The target is a DUF4177 domain-containing protein from Paracoccaceae.

Target sequence: MTSTSRLFSPALLIALLLASPAGAECFADYKAKQESPYRLHYGVMKIDSDPCTMSDSVSATVSGRLQAAGWQLLSVQSVFDESGLESRKQDAGGYFLRF

Starting nanobody, numbered sequentially along the chain: DVQLVESGGGLVQAGGSLRLSCAASGFTLSSYNMYWGRQAPGKGREWVSDIMSASGLTYYASSVKGRFTISRDNAKNTLYLQMNNLKPEDTALYYCVKTLNPNSGGPVVWGQGTQVTVSS

The two are predicted to dock like this:
């Protein structure tokens, strides 16, 4: 008798929670340039931002890392979590999570 | 032969509108991230807008956001820039831009440009 179909195993719920975004990651996409010679790229960068929202500190972080690699930030386009990565990966190409 | 040919520029009064076209040949426009740039007299090149190859997402410089709209017609292999509420500071040579490699950054190829002049 008894089918305890209502029972969600605690282990299953724990597994789902552990499989959720482990430490919700934050990312920014951006445009960058170089001027001699003129070059452009679109890229995606992992950032440390909590909350994961646009701010002056995000822009400063992105700009600083780009400058270290010889790029000038044109604009931070958006800030997003891991769910925004796949739709941007092909467009970013070699600048996907590169810096 | 890769070619980018811009058209649709002209003289317009402040508050007016223009639509620029960039006819591409020698490559498939939809395979590349495509850009509009401009250069005002005595100034450096300025990025204006772009449209991403795979996602189709569009982006704009803060100076034009809300006034300009980039689009493409892949069947005509043509890129567009609709410019509304034009201001004298929008006066520049406008050109479309292609990166050398598809879906990536790097060196660019320019069109010849089309002049936009906005009178006050």
């Amino acid at each position: 008798m008894t089918s305890t179909s209502r029972l969600f195993s605690p282990a299953l719920l724990i597994a789902l929670l552990l499989a959720s975004p482990a430490g919700a990651e934050c990312f920014a996409d951006y445009k960058a340039k170089q001027e001699s010679p003129y070059r452009l790229h679109y890229g995606v960068m992992k950032i440390d931002s909590d909350p994961c929202t646009m701010s002056d500190s995000v822009s400063a972080t992105v700009s600083g890392r780009l400058q270290a690699a010889g790029w000038q930030l044109l604009s931070v386009q958006s800030v997003f979590d891991e769910s925004g990565l796949e739709s941007r990966k092909q467009d970013a190409g070699g600048y996907f999570l590169r810096f | 032969d890769v070619q980018l040919v811009e058209s649709g520029g002209g003289l317009v009064q402040a508050g007016g509108s223009l639509r620029l076209s960039c006819a591409a040949s020698g490559f498939t426009l939809s395979s590349y991230n495509m850009y509009w740039g401009r250069q005002a007299p005595g100034k450096g090149r300025e990025w204006v807008s772009d449209i991403m190859s795979a996602s189709g997402l569009t982006y704009y410089a803060s100076s034009v956001k809300g006034r300009f709209t980039i689009s493409r017609d892949n069947a005509k292999n043509t890129l567009y820039l609709q410019m509304n509420n034009l201001k004298p500071e929008d006066t520049a040579l406008y050109y479309c831009v292609k990166t050398l490699n598809p879906n990536s950054g790097g060196p660019v190829v320019w069109g010849q440009g089309t002049q936009v002049t906005v009178s006050s």

None of these binders was made or tested, so all structures and binding effects are predictions.

## Variant 1: Asp50Tyr and Ala54Lys

Two mutations in the binder's CDR2, Asp50Tyr and Ala54Lys, are together predicted to be harmful. In the starting design, Asp50 forms a salt bridge with the target's Lys31, while Ala54 rests against target Gln90 and hydrogen-bonds through its backbone to target Asp91.

The variant has no reliably modelled binding position, so its contacts are unknown. Removing an acid and adding a base may suit a surface bearing Lys31 poorly, but neither mutation can be blamed alone. The starting design remains the parent, the best so far and the basis for the next variant.

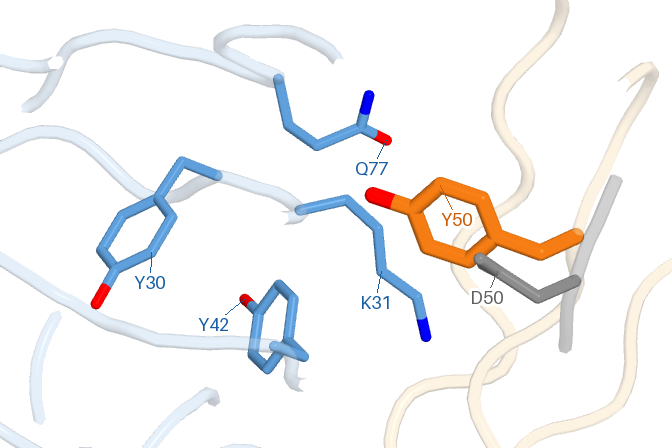
Asp50Tyr is shown with the old side chain in gray, the new one in orange, and target residues Tyr30, Lys31, Tyr42 and Gln77 in blue. Each close-up shows one of several predicted models, with close polar atoms joined by dashes; a bond that most other predictions lack is treated as absent in the text.

## Variant 2: Met52Leu and Thr99His

With Met52Leu in CDR2 and Thr99His in CDR3, the modelled interface improves. Leu52 keeps methionine's contacts with the target's Tyr42 and Asp91 but gives up target Lys31, which the binder's Tyr35 now meets. Thr99 only grazes target Leu40, whereas His99 packs against it, plausibly because its ring reaches farther. This variant cannot separate the two effects, and both mutations pass into the new parent.

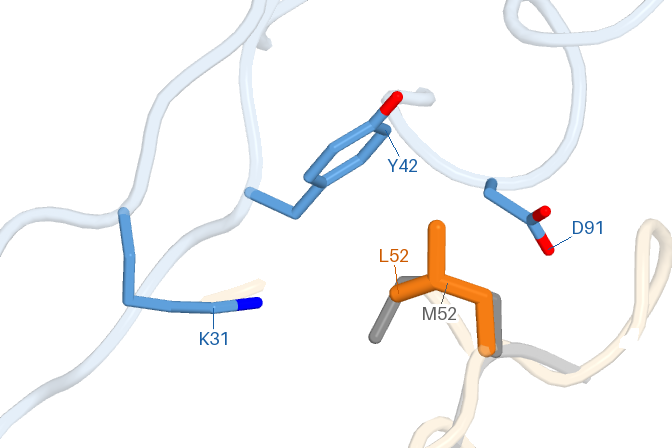
Met52Leu is shown with the target's Lys31, Tyr42 and Asp91.

## Variant 3: Val108Leu

Val108Leu, in CDR3, is predicted to stabilize the complex. Valine touches the target's Tyr38 and Leu40, and leucine, one carbon longer, also reaches Arg39 between them. Fuller nonpolar coverage of this stretch is a likely reason for the gain.

Other contacts shift too. The binder's framework Trp47 leaves target Ser75, meets Leu40 and gains a backbone hydrogen bond to Tyr38, while binder Gly106 loses its backbone bond with Leu40. Leu108 is carried forward.

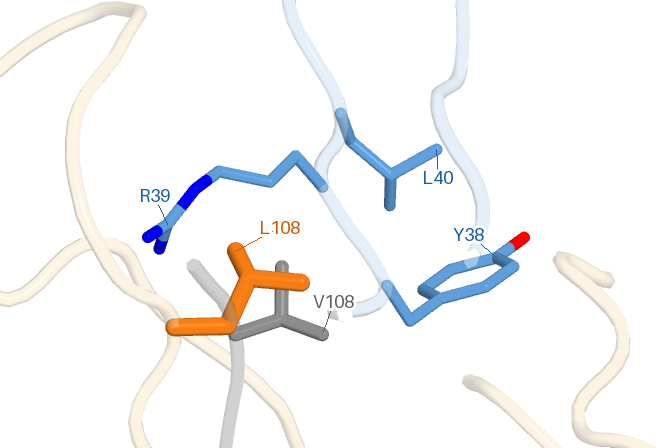
Val108Leu appears beside the target's Tyr38, Arg39 and Leu40.

## Variant 4: Leu29Val and Pro107Ile

Pairing Leu29Val in CDR1 with Pro107Ile in CDR3 is predicted to make little difference. Neither side chain at 29 has a lasting target contact, and Ile107 lies against target Arg39 as proline does. The binder's Gly105 and Gly106 gain backbone hydrogen bonds to target Tyr95 and Leu40, respectively, but binder Tyr59 loses its bond to target Asp29. These changes may offset each other, and the parent stays.

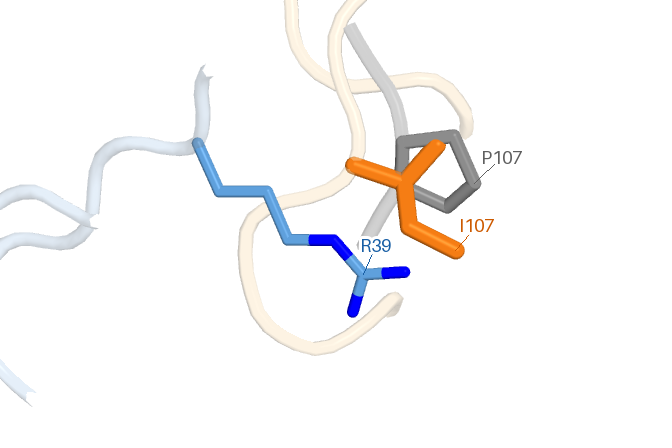
Pro107Ile is drawn with the target's Arg39.

## Variant 5: His99Tyr and Leu100Arg

When CDR3 takes both His99Tyr and Leu100Arg, the modelled interface deteriorates sharply. Tyr99 still touches target Leu40 and adds a hydrogen bond to target Lys31, while position 100 has no steady partner before or after. However, the binder's Tyr35 loses Lys31, and its Trp47 loses both Leu40 and the backbone bond to target Tyr38. The larger ring may disturb its neighbours, though the new positive charge could also matter. Both mutations are dropped.

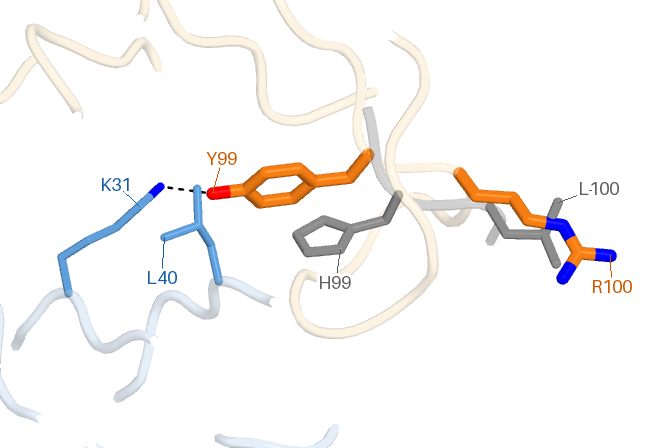
His99Tyr and Leu100Arg are shown with the target's Lys31 and Leu40.

## Variant 6: Asn33Phe

Asn33Phe, in CDR1, is predicted to be very harmful. Asparagine hydrogen-bonds to the backbone of target Asp91. Phenylalanine lies against that residue and target Tyr42, but its side chain cannot make the bond, and binder Tyr35 also loses touch with target Lys31. A small polar group seems to suit this spot better than a large hydrophobic one, so Asn33 stays.

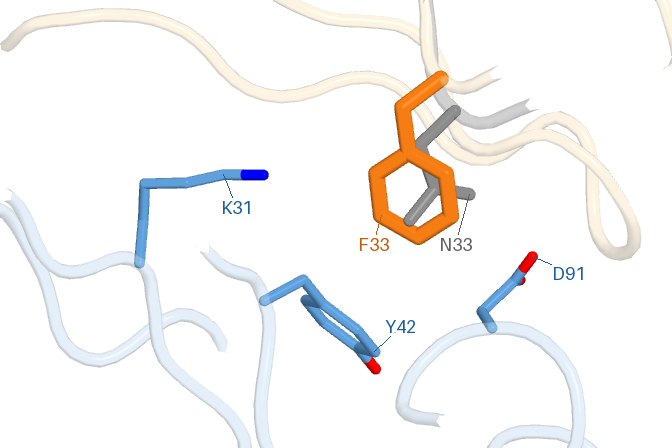
Asn33Phe appears with the target's Lys31, Tyr42 and Asp91.

## Variant 7: Ala54Gly

Ala54Gly removes a methyl group from CDR2 and is predicted to destabilize the complex. The backbone bond from position 54 to target Asp91 survives, but the contact with target Gln90 goes, as does the backbone bond from binder Ser53 to Asp91. Glycine offers less surface for packing and may also loosen the loop. The parent keeps alanine.

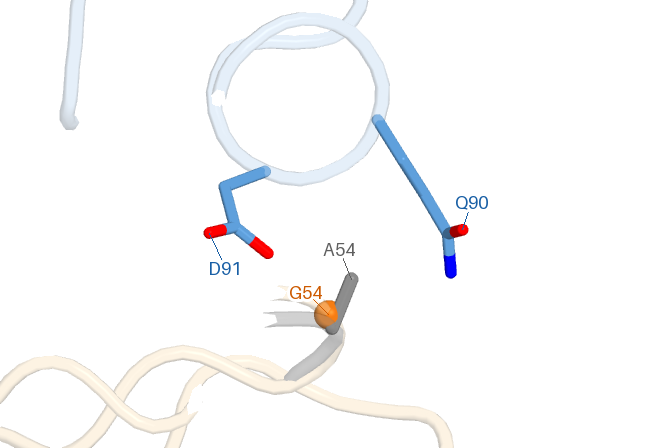
Ala54Gly is drawn beside the target's Gln90 and Asp91.

## Variant 8: Leu52Asp

The CDR2 mutation Leu52Asp is predicted to destabilize the complex severely. The parent's leucine sits against the target's Tyr42 and Asp91, whereas the variant yields no dependable arrangement of the two proteins. Aspartate would probably sacrifice nonpolar packing while placing one negative charge beside another. It is not kept.

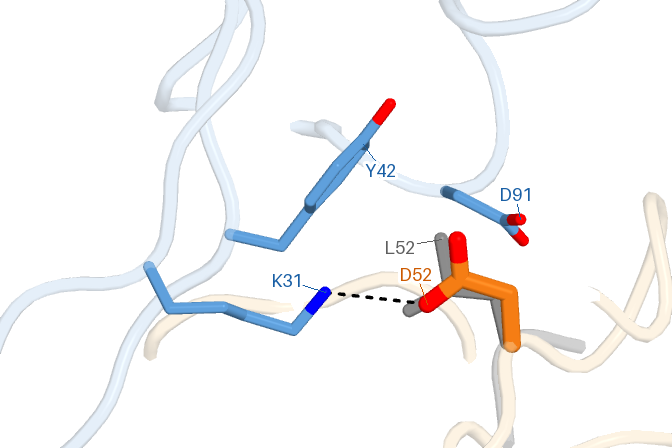
Leu52Asp is shown with the target's Lys31, Tyr42 and Asp91.

## Variant 9: Gly106Glu

With Gly106Glu in CDR3, the modelled interface deteriorates. Glycine only brushes target Arg39, and glutamate finds no stable partner despite that nearby positive charge. Meanwhile, the binder's Leu108 loses its contact with target Leu40. Adding a side chain may alter a loop shape that glycine permits, and the parent is retained.

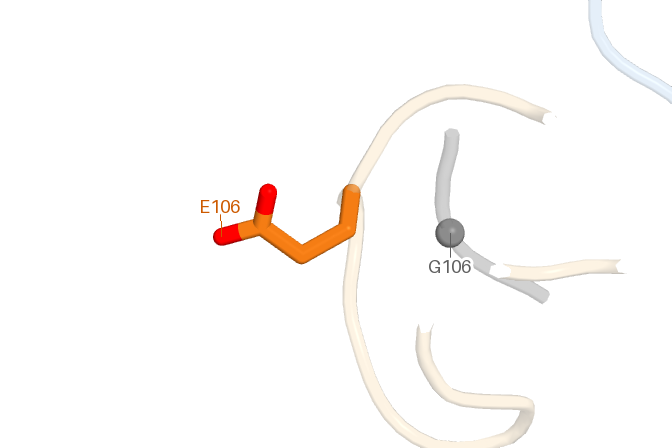
Gly106Glu is shown with no target residue near enough to draw.

## Variant 10: Leu52Met

Leu52Met restores the starting residue and is predicted to be harmless, with no clear benefit. Both side chains lie against the target's Tyr42 and Asp91, so either medium-sized hydrophobic residue appears to serve. This suggests that the gain in variant 2 owes more to Thr99His. Leu52 stays in the parent.

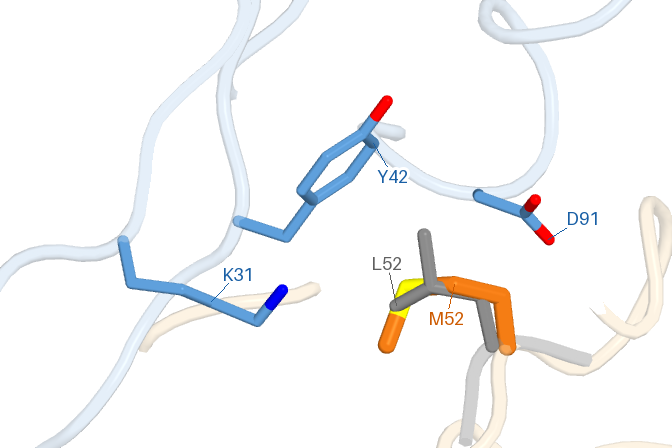
Leu52Met appears beside the target's Lys31, Tyr42 and Asp91.

## Variant 11: His99Tyr

On its own, His99Tyr is predicted to be strongly harmful. Like histidine, tyrosine touches target Leu40, and it even adds hydrogen bonds to the backbone of target Leu40 and His41. These contacts do not explain the loss, although tyrosine may simply be too long to fit comfortably. The result does show that a large penalty arises without the Leu100Arg of variant 5. His99 is retained.

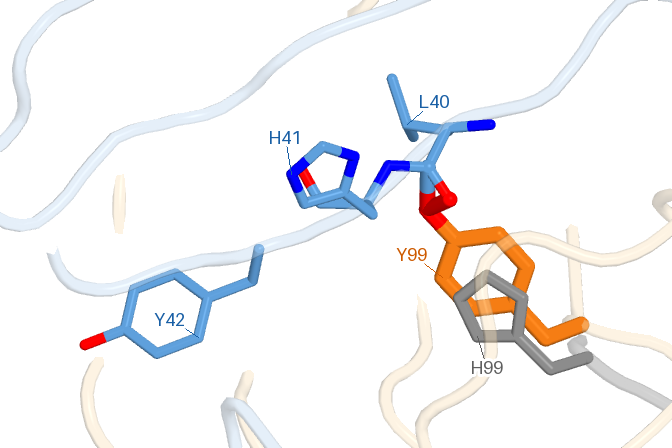
His99Tyr is drawn with the target's Leu40, His41 and Tyr42.

## Variant 12: Asp50Trp

After Asp50Trp in CDR2, the modelled interface deteriorates greatly. Tryptophan lies against target Lys31 but cannot replace aspartate's salt bridge to it. Although binder Tyr35 gains a hydrogen bond to that lysine, binder Trp47 loses contact with it and also loses its backbone bond to target Tyr38. The bond from binder Tyr59 to target Asp29 disappears as well.

Lost charge pairing and added bulk are both plausible causes, and both would also fit variant 1. Asp50 stays.

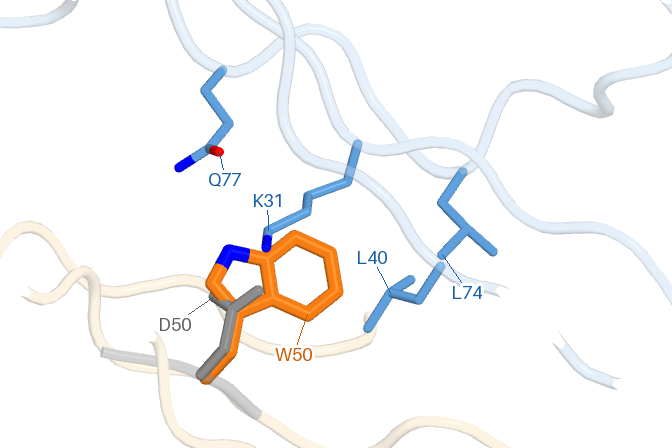
Asp50Trp is shown among the target's Lys31, Leu40, Leu74 and Gln77.

## Variant 13: Ser53Ala and Pro107Ile

Ser53Ala in CDR2 and Pro107Ile in CDR3 leave the modelled interface about as good as the parent's. Position 53 bonds to target Asp91 through its backbone, which alanine also does. Ile107 only skims target Arg39 here, and binder Tyr35 loses target Lys31, while binder Gly105 and Gly106 gain the same backbone bonds as in variant 4. Neither mutation is adopted.

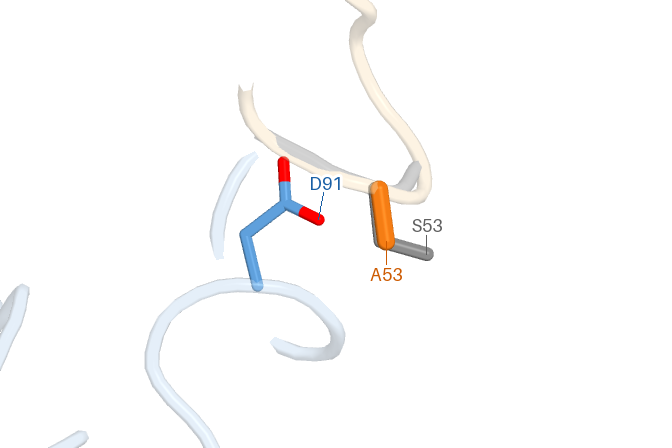
Ser53Ala appears with the target's Asp91.

## Variant 14: Leu52Met and His99Thr

Leu52Met and His99Thr together undo variant 2 and are predicted to be harmful. Met52 keeps the contacts with target Tyr42 and Asp91, but Thr99 no longer holds target Leu40. The binder's Asn33 and Ser53 lose their hydrogen bonds to Asp91, and its Tyr59 replaces Tyr35 against target Lys31. Since Leu52Met alone changes little, losing histidine is the likelier cause. The parent stands.

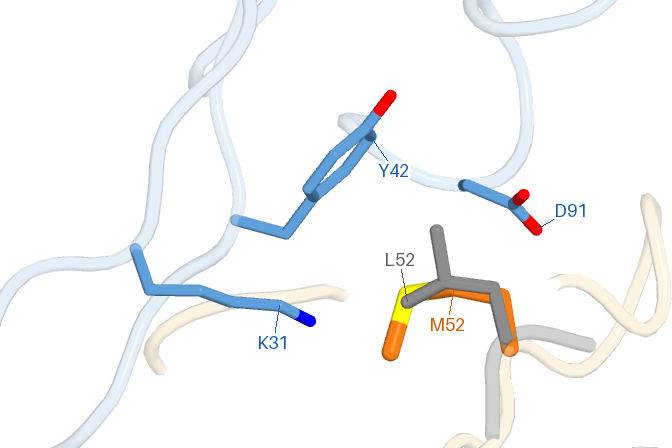
Leu52Met is drawn with the target's Lys31, Tyr42 and Asp91.

## Variant 15: Ala54Ser and Leu108Val

Combining Ala54Ser in CDR2 with Leu108Val in CDR3 is predicted to destabilize the complex. Ser54 preserves alanine's contacts with target Gln90 and Asp91. Val108 falls short of target Arg39, and the shifts at binder Trp47 and Gly106 seen in variant 3 are reversed. That points toward the shorter side chain at 108, although serine is not tested alone. Neither mutation is kept.

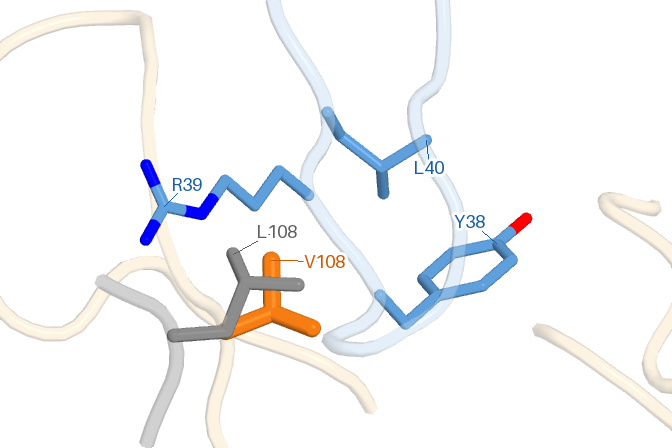
Leu108Val is shown beside the target's Tyr38, Arg39 and Leu40.

## Variant 16: Tyr35Asp

Tyr35Asp, in CDR1, is predicted to be helpful. Tyrosine rests against the target's Lys31 and Leu40. Aspartate keeps the Leu40 contact and forms a salt bridge with Lys31, which already pairs with the binder's Asp50. A second carboxylate probably complements the lysine's charge better than an aromatic ring does. This variant becomes the parent.

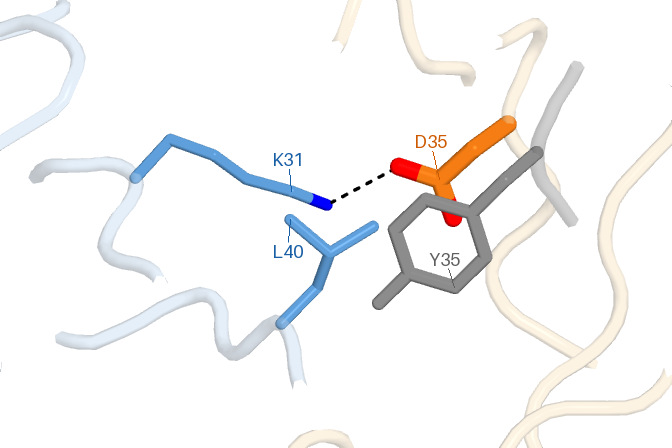
Tyr35Asp appears with the target's Lys31 and Leu40.

## Variant 17: Ser53His

Ser53His, in CDR2, is predicted to be roughly neutral. Histidine keeps the backbone hydrogen bond to target Asp91, as alanine does in variant 13, suggesting that the side chain matters little here. The parent keeps serine.

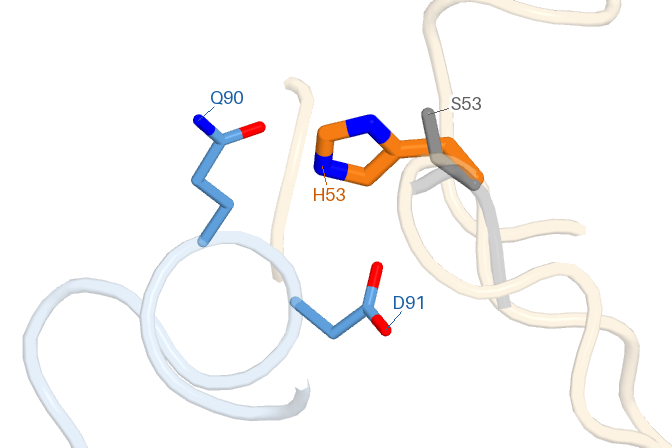
Ser53His is drawn beside the target's Gln90 and Asp91.

## The final design

The best design is variant 16, carrying Tyr35Asp, Met52Leu, Thr99His and Val108Leu. Its interface is modelled with confidence and is predicted to be far better than that of the starting nanobody.

Final sequence: DVQLVESGGGLVQAGGSLRLSCAASGFTLSSYNMDWGRQAPGKGREWVSDILSASGLTYYASSVKGRFTISRDNAKNTLYLQMNNLKPEDTALYYCVKHLNPNSGGPLVWGQGTQVTVSS

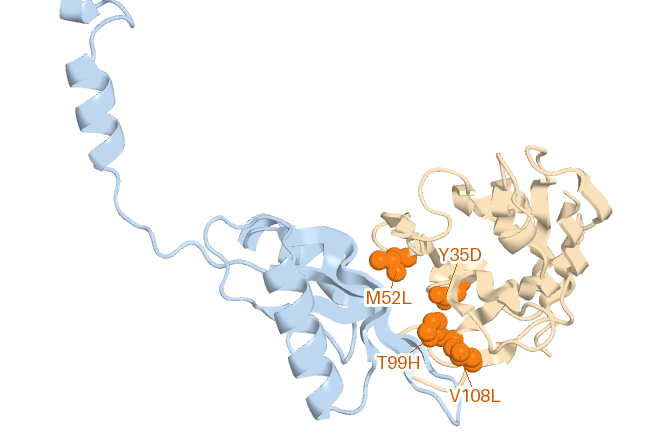
The final complex shows the target in pale blue and the binder in pale orange, with side chains that differ from the start as orange spheres.

## What this target wants

The predictions favor small acidic side chains at binder positions 35 and 50, where both form salt bridges with target Lys31. Along the target's Tyr38, Arg39 and Leu40, they favor well-sized packing groups: leucine over valine at binder position 108, and histidine over threonine or tyrosine at 99. The binder's Arg45, Trp47, Pro107 and Trp110 also touch this stretch.

Around target Tyr42 and Asp91, the preferred binder has a hydrogen-bonding asparagine at 33, leucine or methionine at 52, and alanine at 54, with the backbone of residues 53 to 55 bonding to Asp91. Binder positions 29, 53 and 107 appear to tolerate the substitutions tried.

The predictions argue against large aromatic residues at binder positions 33 and 50, tyrosine at 99, an acid at 52 or 106, and glycine at 54. Extra hydrogen bonds alone do not guarantee a better modelled interface, and side chains that match the local charge and space seem to matter more.